Researcher: The target is a LytTR-family transcriptional regulator from Anaerosporobacter, possibly just one domain of the protein. What is the site like?

Modeller: It is a surface of beta strands and adjoining loops, with tyrosines and valines set among charged residues. All structures and effects here are computed, and none comes from an experiment.

Researcher: The target sequence is: MRVRVHKIDREFEEQVVIECHEVRTEIADIVTYIKSKGNTLPVYEEDKEYKVPVQDIYYLESVDNHVYVYLKKNVYELKMKLYEFEELYGRYEFVRCSKSSIVNLLKIDHLKPALNSRFTARLINGEEVIISRQYASSFRKKIKKAGSAS

The starting design, a 67-residue minibinder, is: QPLTLGQALFTVYRGLYRMRVNTGEEARQARQDVRDFLRRLERDDPALWDQVMARLEEKGERLPTAQ

Structure prediction before any mutation:
Amino acid sequence: MRVRVHKIDREFEEQVVIECHEVRTEIADIVTYIKSKGNTLPVYEEDKEYKVPVQDIYYLESVDNHVYVYLKKNVYELKMKLYEFEELYGRYEFVRCSKSSIVNLLKIDHLKPALNSRFTARLINGEEVIISRQYASSFRKKIKKAGSAS
Amino acid sequence: QPLTLGQALFTVYRGLYRMRVNTGEEARQARQDVRDFLRRLERDDPALWDQVMARLEEKGERLPTAQ
Repeated sequence: MRVRVHKIDREFEEQVVIECHEVRTEIADIVTYIKSKGNTLPVYEEDKEYKVPVQDIYYLESVDNHVYVYLKKNVYELKMKLYEFEELYGRYEFVRCSKSSIVNLLKIDHLKPALNSRFTARLINGEEVIISRQYASSFRKKIKKAGSAS
Repeated sequence: QPLTLGQALFTVYRGLYRMRVNTGEEARQARQDVRDFLRRLERDDPALWDQVMARLEEKGERLPTAQ
């Protein structure tokens, strides 16, 4: 794939244009990555608000009616319900993996079987997330699409 | 003013995560921070400390021990 970068005047809005014969999975993954780079979320550490890039999130977990977002080395609170995050970002590489958890497929290092028809996802920072039986089918469909691009 | 249960639990969960995903001095500092927080909480708000400890036990979290 040939790549060109063209500088434009500040009065014009910046854009990315991908010319392809068809939108295959690897092209779709590039589009997803570009879209996620512009997205940040307000997250909280105590009373302090931070902005984190959505693509930096490893997984989310709902615990005691609070939603936490887990990054490579830190945790923040998200003032959003887990289903609301899923509605906004489920088109990207985020997949519901249990009643209480969402995982970023791009942060998974490998999968391994677990008991009772479950899977464990080992993340690239060494964390592990369980994919429950109820969510395994939809999870596998998402992984199959993502795996075809790598 | 006093912390809420949610704020206290967040502080502990954050520290425990940092202990797991970091190594060396960062992990040691995270462990110390959790211990110091729990000690201050027990001193300053023992009723809240009781609630925090009960929730951690229910979740099965392992707390840092004295080193």

What does R14M do, in the binder's first helix?

Modeller: It is predicted to impair binding. Methionine keeps a long side chain but removes the positive charge. Neither the starting design nor this mutant settles into a reliable position on the target, so no contact explains the drop. The starting design remains the template, the best design so far, on which each mutant is built.

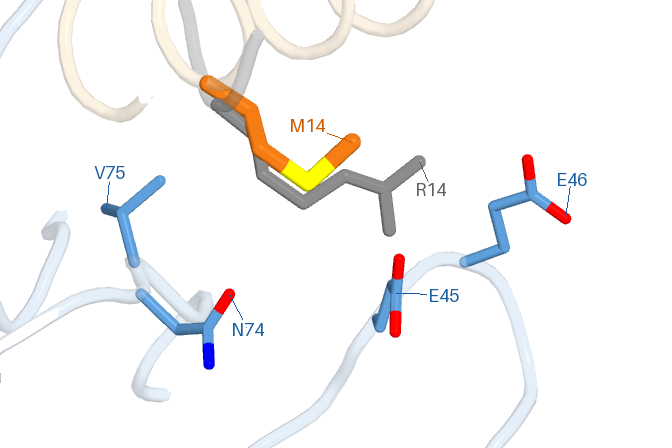
R14M near target E45, E46, N74 and V75, with the old side chain in gray, the new one in orange and target residues in blue. Throughout, dashed lines are the polar contacts of just the one model drawn; the text goes by what most predictions agree on, which may be fewer bonds.

Researcher: And V21Q, at the end of that helix?

Modeller: The modelled interaction is about the same. A small hydrophobic residue becomes a longer, polar one, but with the binder's placement still uncertain, this says little about what the position needs.

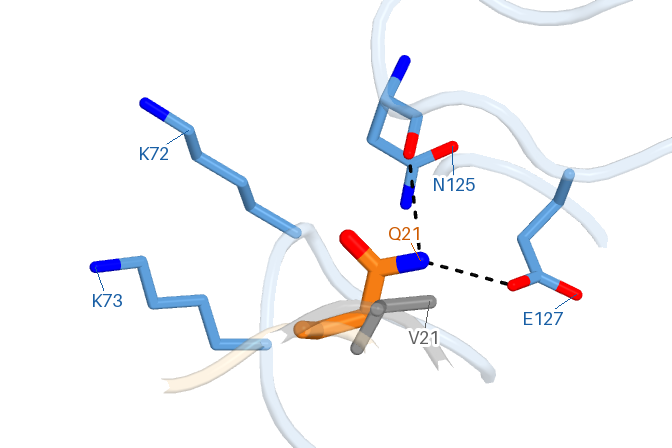
V21Q with target K72, K73, N125 and E127.

Researcher: What about F10I/Y17F/E61Y?

Modeller: That mutant is a poorer predicted binder. The first helix loses an aromatic ring at 10 and a hydroxyl at 17, while the binder's own E61, in a loop, trades its charge for a ring. There is no trustworthy pose, and the three effects cannot be separated.

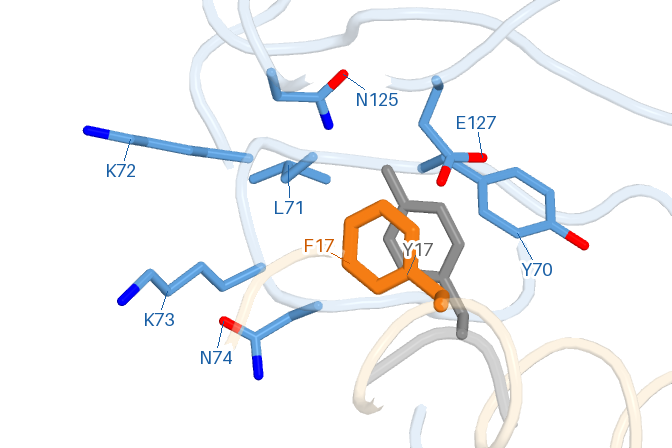
Y17F beside target Y70, L71, K73, N74, N125 and E127.

Researcher: How does R18A compare with the template?

Modeller: Predicted binding is essentially unchanged. Alanine removes a long, charged side chain from the first helix, though a binder that has no defined placement is a weak test of that loss.

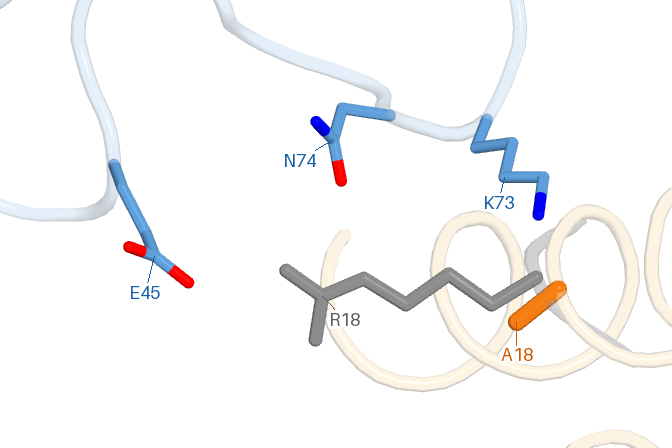
R18A with target E45, K73 and N74.

Researcher: What happens with R14E/N22R/E26R?

Modeller: The modelled interaction gets weaker. The charges reverse at 14 and at 26, in the second helix, and the loop between them gains an arginine. The pose stays unresolved, so the cause does too.

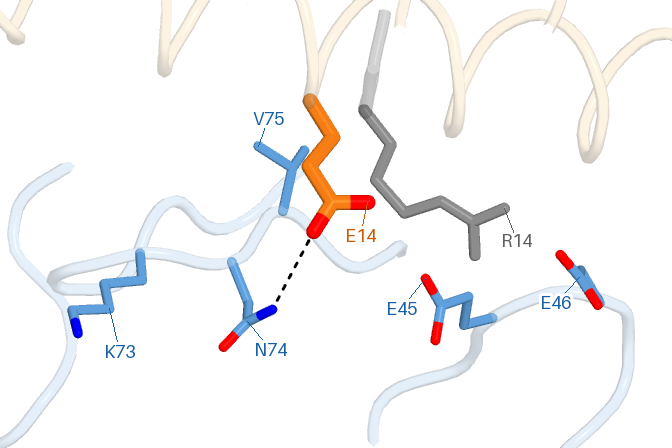
R14E near target E45, E46, K73, N74 and V75.

Researcher: And E26A on its own?

Modeller: It makes no appreciable difference to predicted binding. The second helix loses an acidic side chain, and there are still no dependable contacts to compare.

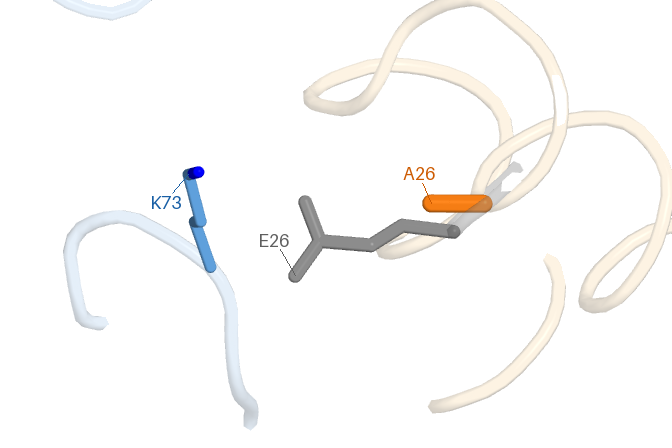
E26A and target K73.

Researcher: What does R20W do?

Modeller: It gives a poorer predicted binder. A rigid aromatic group replaces a flexible, positive one late in the first helix. Without a settled pose, it is unclear whether the added bulk or the lost charge matters.

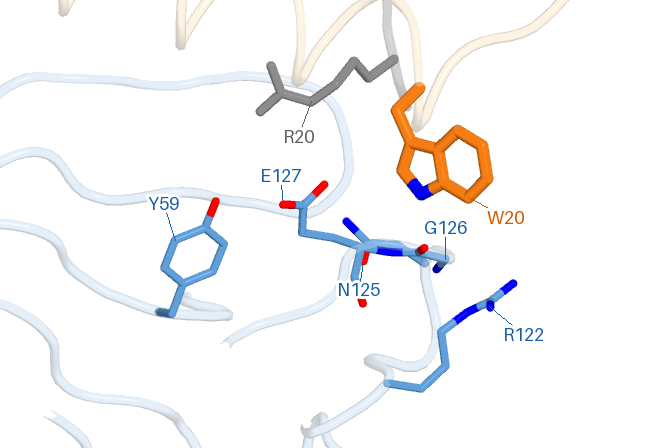
R20W with target Y59, R122, N125, G126 and E127.

Researcher: And Y13L?

Modeller: This is predicted to improve binding greatly, and it becomes the template. The binder now has a well-defined pose, with L13, in the middle of the first helix, lying against target V63 and Y68. One turn along, binder Y17 nestles among target Y59, Y70, K73, N74, V75 and E127, and hydrogen-bonds to N125 and the backbone of L71. A plausible reading is that leucine fits a hydrophobic patch where tyrosine is too bulky or too polar, letting the whole helix lie against the strands.

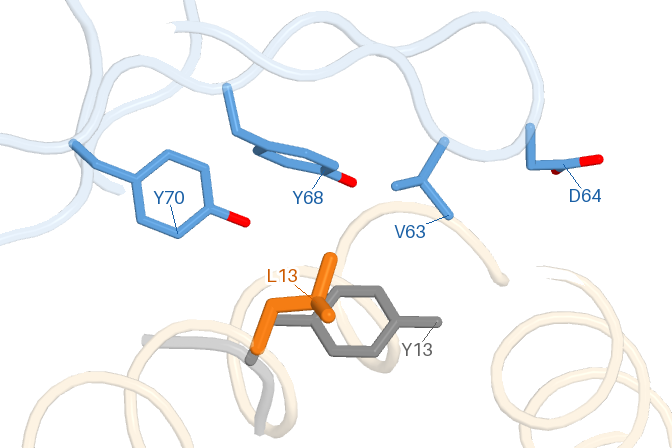
Y13L with target V63, D64, Y68 and Y70.

Researcher: On that template, what does Y17A/A54D/K59R do?

Modeller: The modelled interaction gets much weaker, and the defined pose is lost. Alanine cannot supply the packing or side-chain hydrogen bonds of Y17. In the binder's third helix, A54 has no consistent contact in the template, while K59 forms a salt bridge with target E61 and rests against V63. Since arginine keeps that charge, Y17A is the likeliest cause, but this mutant does not isolate it.

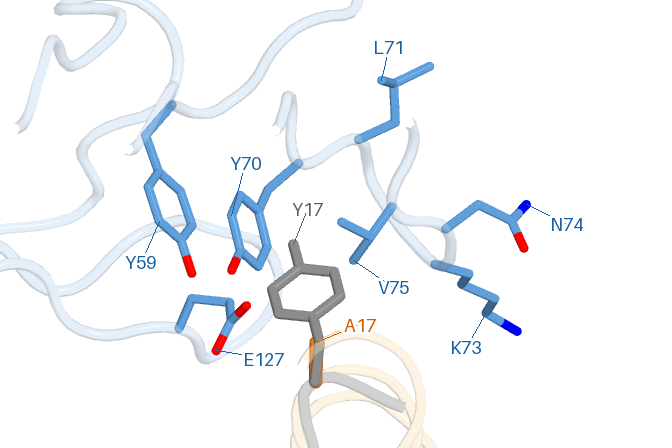
Y17A among target Y59, Y70, L71, K73, N74, V75 and E127.

Researcher: What about R14L?

Modeller: It is a much poorer predicted binder. In the template, R14 makes a salt bridge with target E45 and leans on V75. Leucine still lies against V75 and also meets N74, and binder N22 gains a hydrogen bond to target K73, but the salt bridge is gone. Hydrophobic contact seems unable to replace the charge pair.

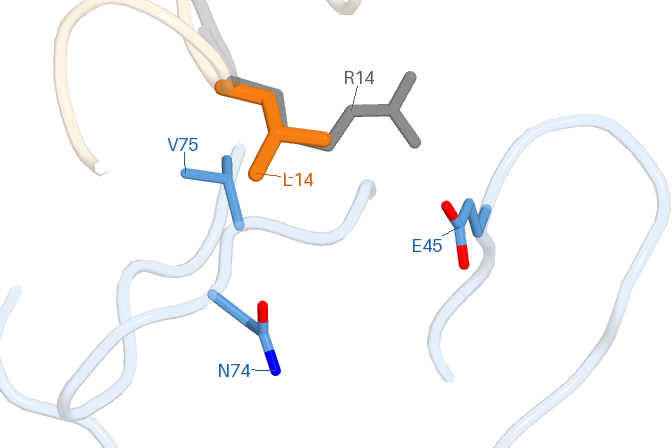
R14L with target E45, N74 and V75.

Researcher: And R14T, with a small polar residue there?

Modeller: That is predicted to impair binding. Threonine only grazes target V75 and makes no salt bridge with E45, and binder L9 loses its contact with target D64. Every replacement so far at 14 removes the positive charge and fares worse, suggesting that a long, basic side chain suits it. The contacts do not explain why threonine costs less than leucine.

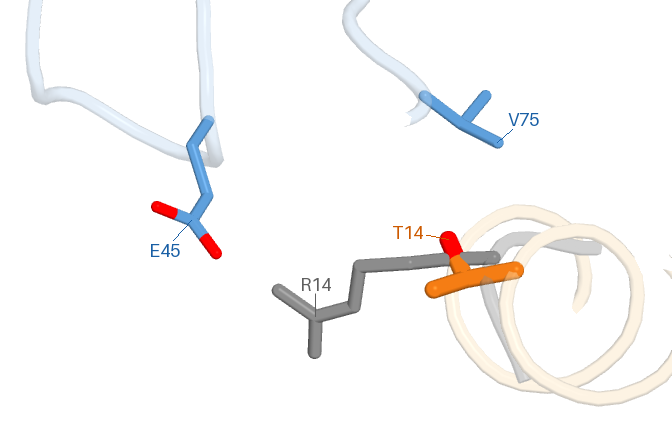
R14T with target E45 and V75.

Researcher: How does L13D/Y17Q/R18E fare?

Modeller: Its modelled interaction is far weaker, with no reliable pose left. Aspartate puts a charge where leucine meets target V63 and Y68, and glutamine lacks the broad ring of Y17. Binder R18 only brushes target E45, K73 and N74 in the template, though a glutamate there could be repelled by E45. Any of these might contribute.

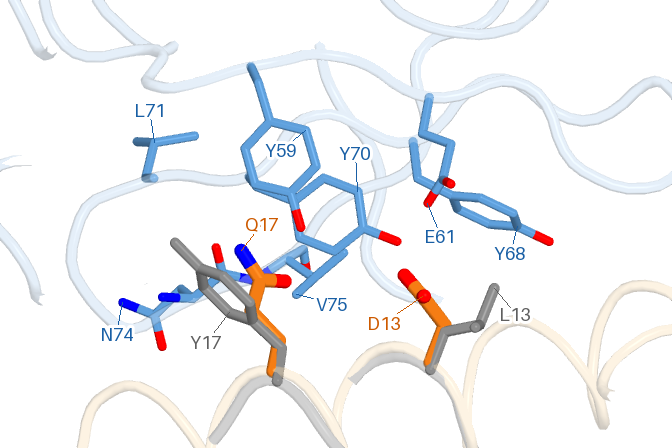
Y17Q and L13D laid onto the template's pose, with target Y59, E61, Y68, Y70, L71, N74 and V75.

Researcher: What does R18K do?

Modeller: It is about as good a predicted binder as the template, which stays. Lysine keeps the charge and light contact with target K73 and N74, losing only a glancing touch on E45. In this template, position 18 appears peripheral enough to accept either basic residue.

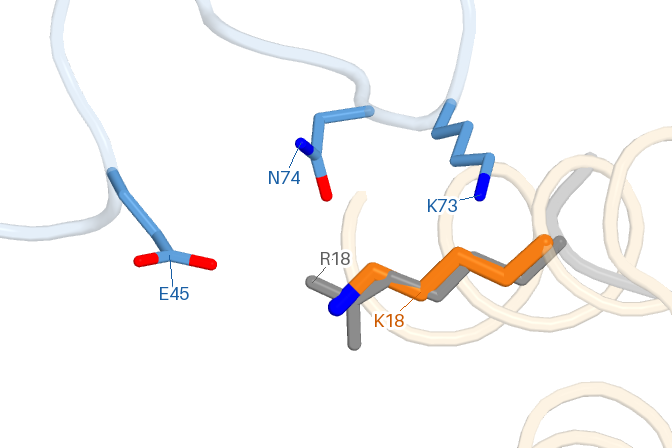
R18K with target E45, K73 and N74.

Researcher: And G6P/Q7E/F10L?

Modeller: Together they are predicted to improve binding, and all three enter the template. Near the start of the first helix, glycine hardly reaches target H66 and Y68, whereas P6 sits against H66 and its backbone hydrogen-bonds to Y68. Proline is often tolerated in a first helical turn and may stiffen it. E7 touches target E46, where glutamine has no lasting contact, although two acids are not an obvious match. L10 keeps the phenylalanine's partners, target E45, Y68, V75 and Y76.

Further along, binder R18 gains a hydrogen bond to the backbone of target K73, N22 also hydrogen-bonds to K73, and V21 meets E127. Binder L9 and L13 lose contact with target D64 and V63, respectively. The helix seems to shift, and no single substitution can take the credit.

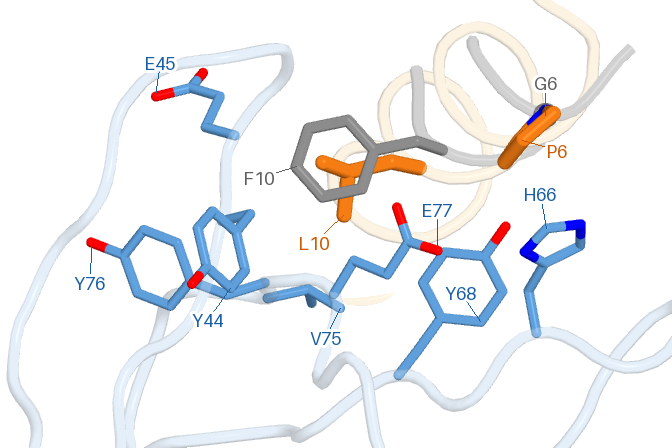
F10L and G6P with target Y44, E45, H66, Y68, V75, Y76 and E77.

Researcher: What about T11R?

Modeller: The modelled interaction gets stronger, so this is carried forward too. Threonine makes no persistent target contact, but arginine reaches target E46, in a loop, and forms a salt bridge. Binder R14 also gains packing against target E45 and a hydrogen bond to the V75 backbone. The two arginines, a helical turn apart, now pair with neighbouring glutamates, which probably explains the gain.

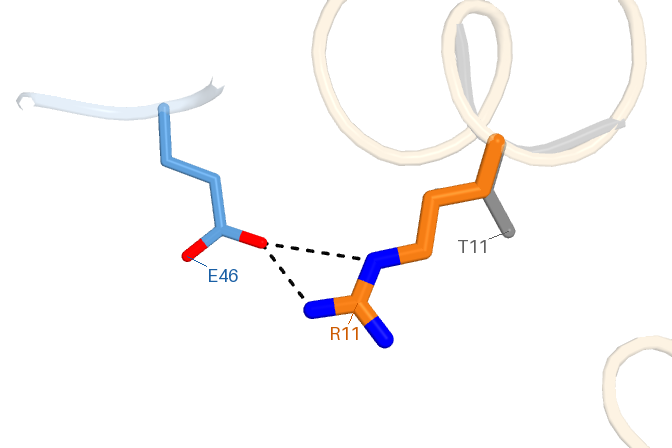
T11R and target E46.

Researcher: What happens with L13A?

Modeller: It is predicted to impair binding severely. L13 rests on target Y68 in the template, and with alanine the binder no longer holds a definite pose. Alanine suits helices, so the likely problem is that its methyl group is too small to fill the space against that ring.

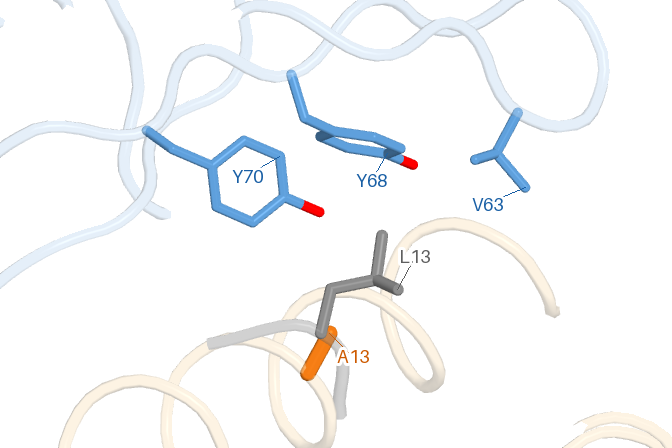
L13A with target V63, Y68 and Y70.

Researcher: And L5K/L10I/Y17M?

Modeller: This mutant is a far poorer predicted binder. Early in the first helix, K5 turns a faint contact with target D64 into a salt bridge. I10 keeps target Y68, V75 and Y76 but swaps E45 for E77, and binder R55 gains contact with target V63. M17 keeps much of the tyrosine's surroundings and adds target K72, but loses Y59 and the hydrogen bonds to L71 and N125. Those losses may outweigh the gains, though the branched isoleucine could also fit less well.

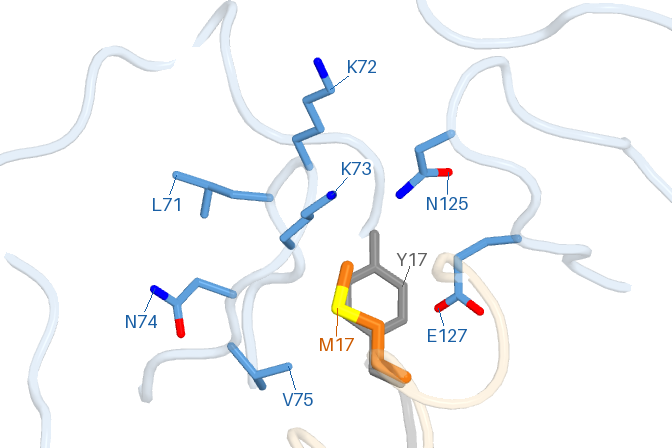
Y17M among target L71, K72, K73, N74, V75, N125 and E127.

Researcher: What does K59H do, in the third helix?

Modeller: The modelled interaction holds about level, and the template keeps lysine. Histidine replaces the salt bridge to target E61 with a hydrogen bond and packing, and still touches V63. A polar partner for E61 appears sufficient here, even without a full charge.

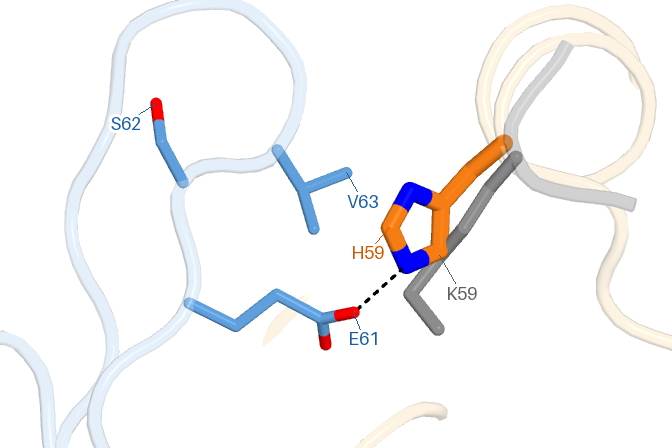
K59H with target E61, S62 and V63.

Researcher: And L13S?

Modeller: The modelled interaction gets much weaker. Serine is small and polar, and the stable pose disappears along with leucine's contact with target Y68. With tyrosine and alanine also faring far worse than leucine, this spot appears to need a medium-sized hydrophobic side chain.

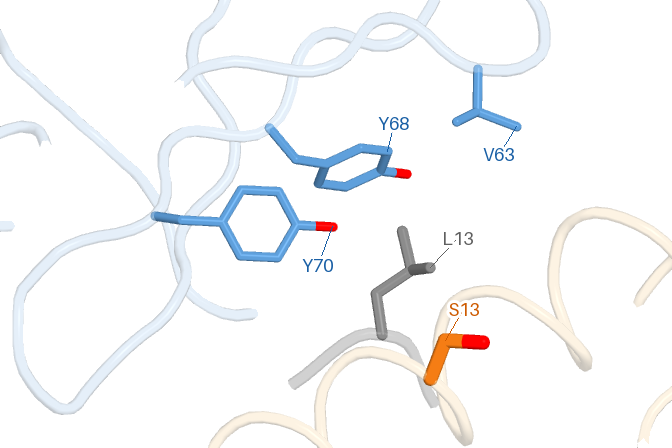
L13S with target V63, Y68 and Y70.

Researcher: Which design is best overall?

Modeller: The one carrying G6P/Q7E/F10L/T11R/Y13L. It is a far better predicted binder than the starting design and has a confidently modelled interface. Its sequence is: QPLTLPEALLRVLRGLYRMRVNTGEEARQARQDVRDFLRRLERDDPALWDQVMARLEEKGERLPTAQ

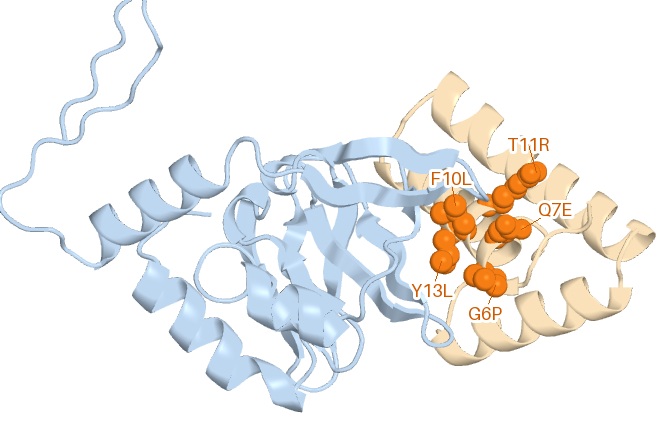
The final complex, with the target in pale blue, the binder in pale orange and side chains that differ from the start as orange spheres.

Researcher: So what does this target want from a binder?

Modeller: The predictions favor a helix laid along the strands, with leucine at binder position 13 against target Y68 and arginines at 11 and 14 pairing with target E46 and E45. Single substitutions support those three choices. Binder Y17 also looks central, offering a ring for packing and hydrogen bonds to target L71 and N125, although it is only ever changed in combination. P6, E7 and L10 are favored as a group.

Around this core, binder R20 pairs with target E127, E26 with K73, R55 with D64, and K59 with E61, where histidine does about as well. Binder R18, V21 and N22 line the target loop around K73. The predictions argue against small, polar or bulky aromatic residues at 13, against removing the positive charge at 14, and, less directly, against giving up the tyrosine at 17.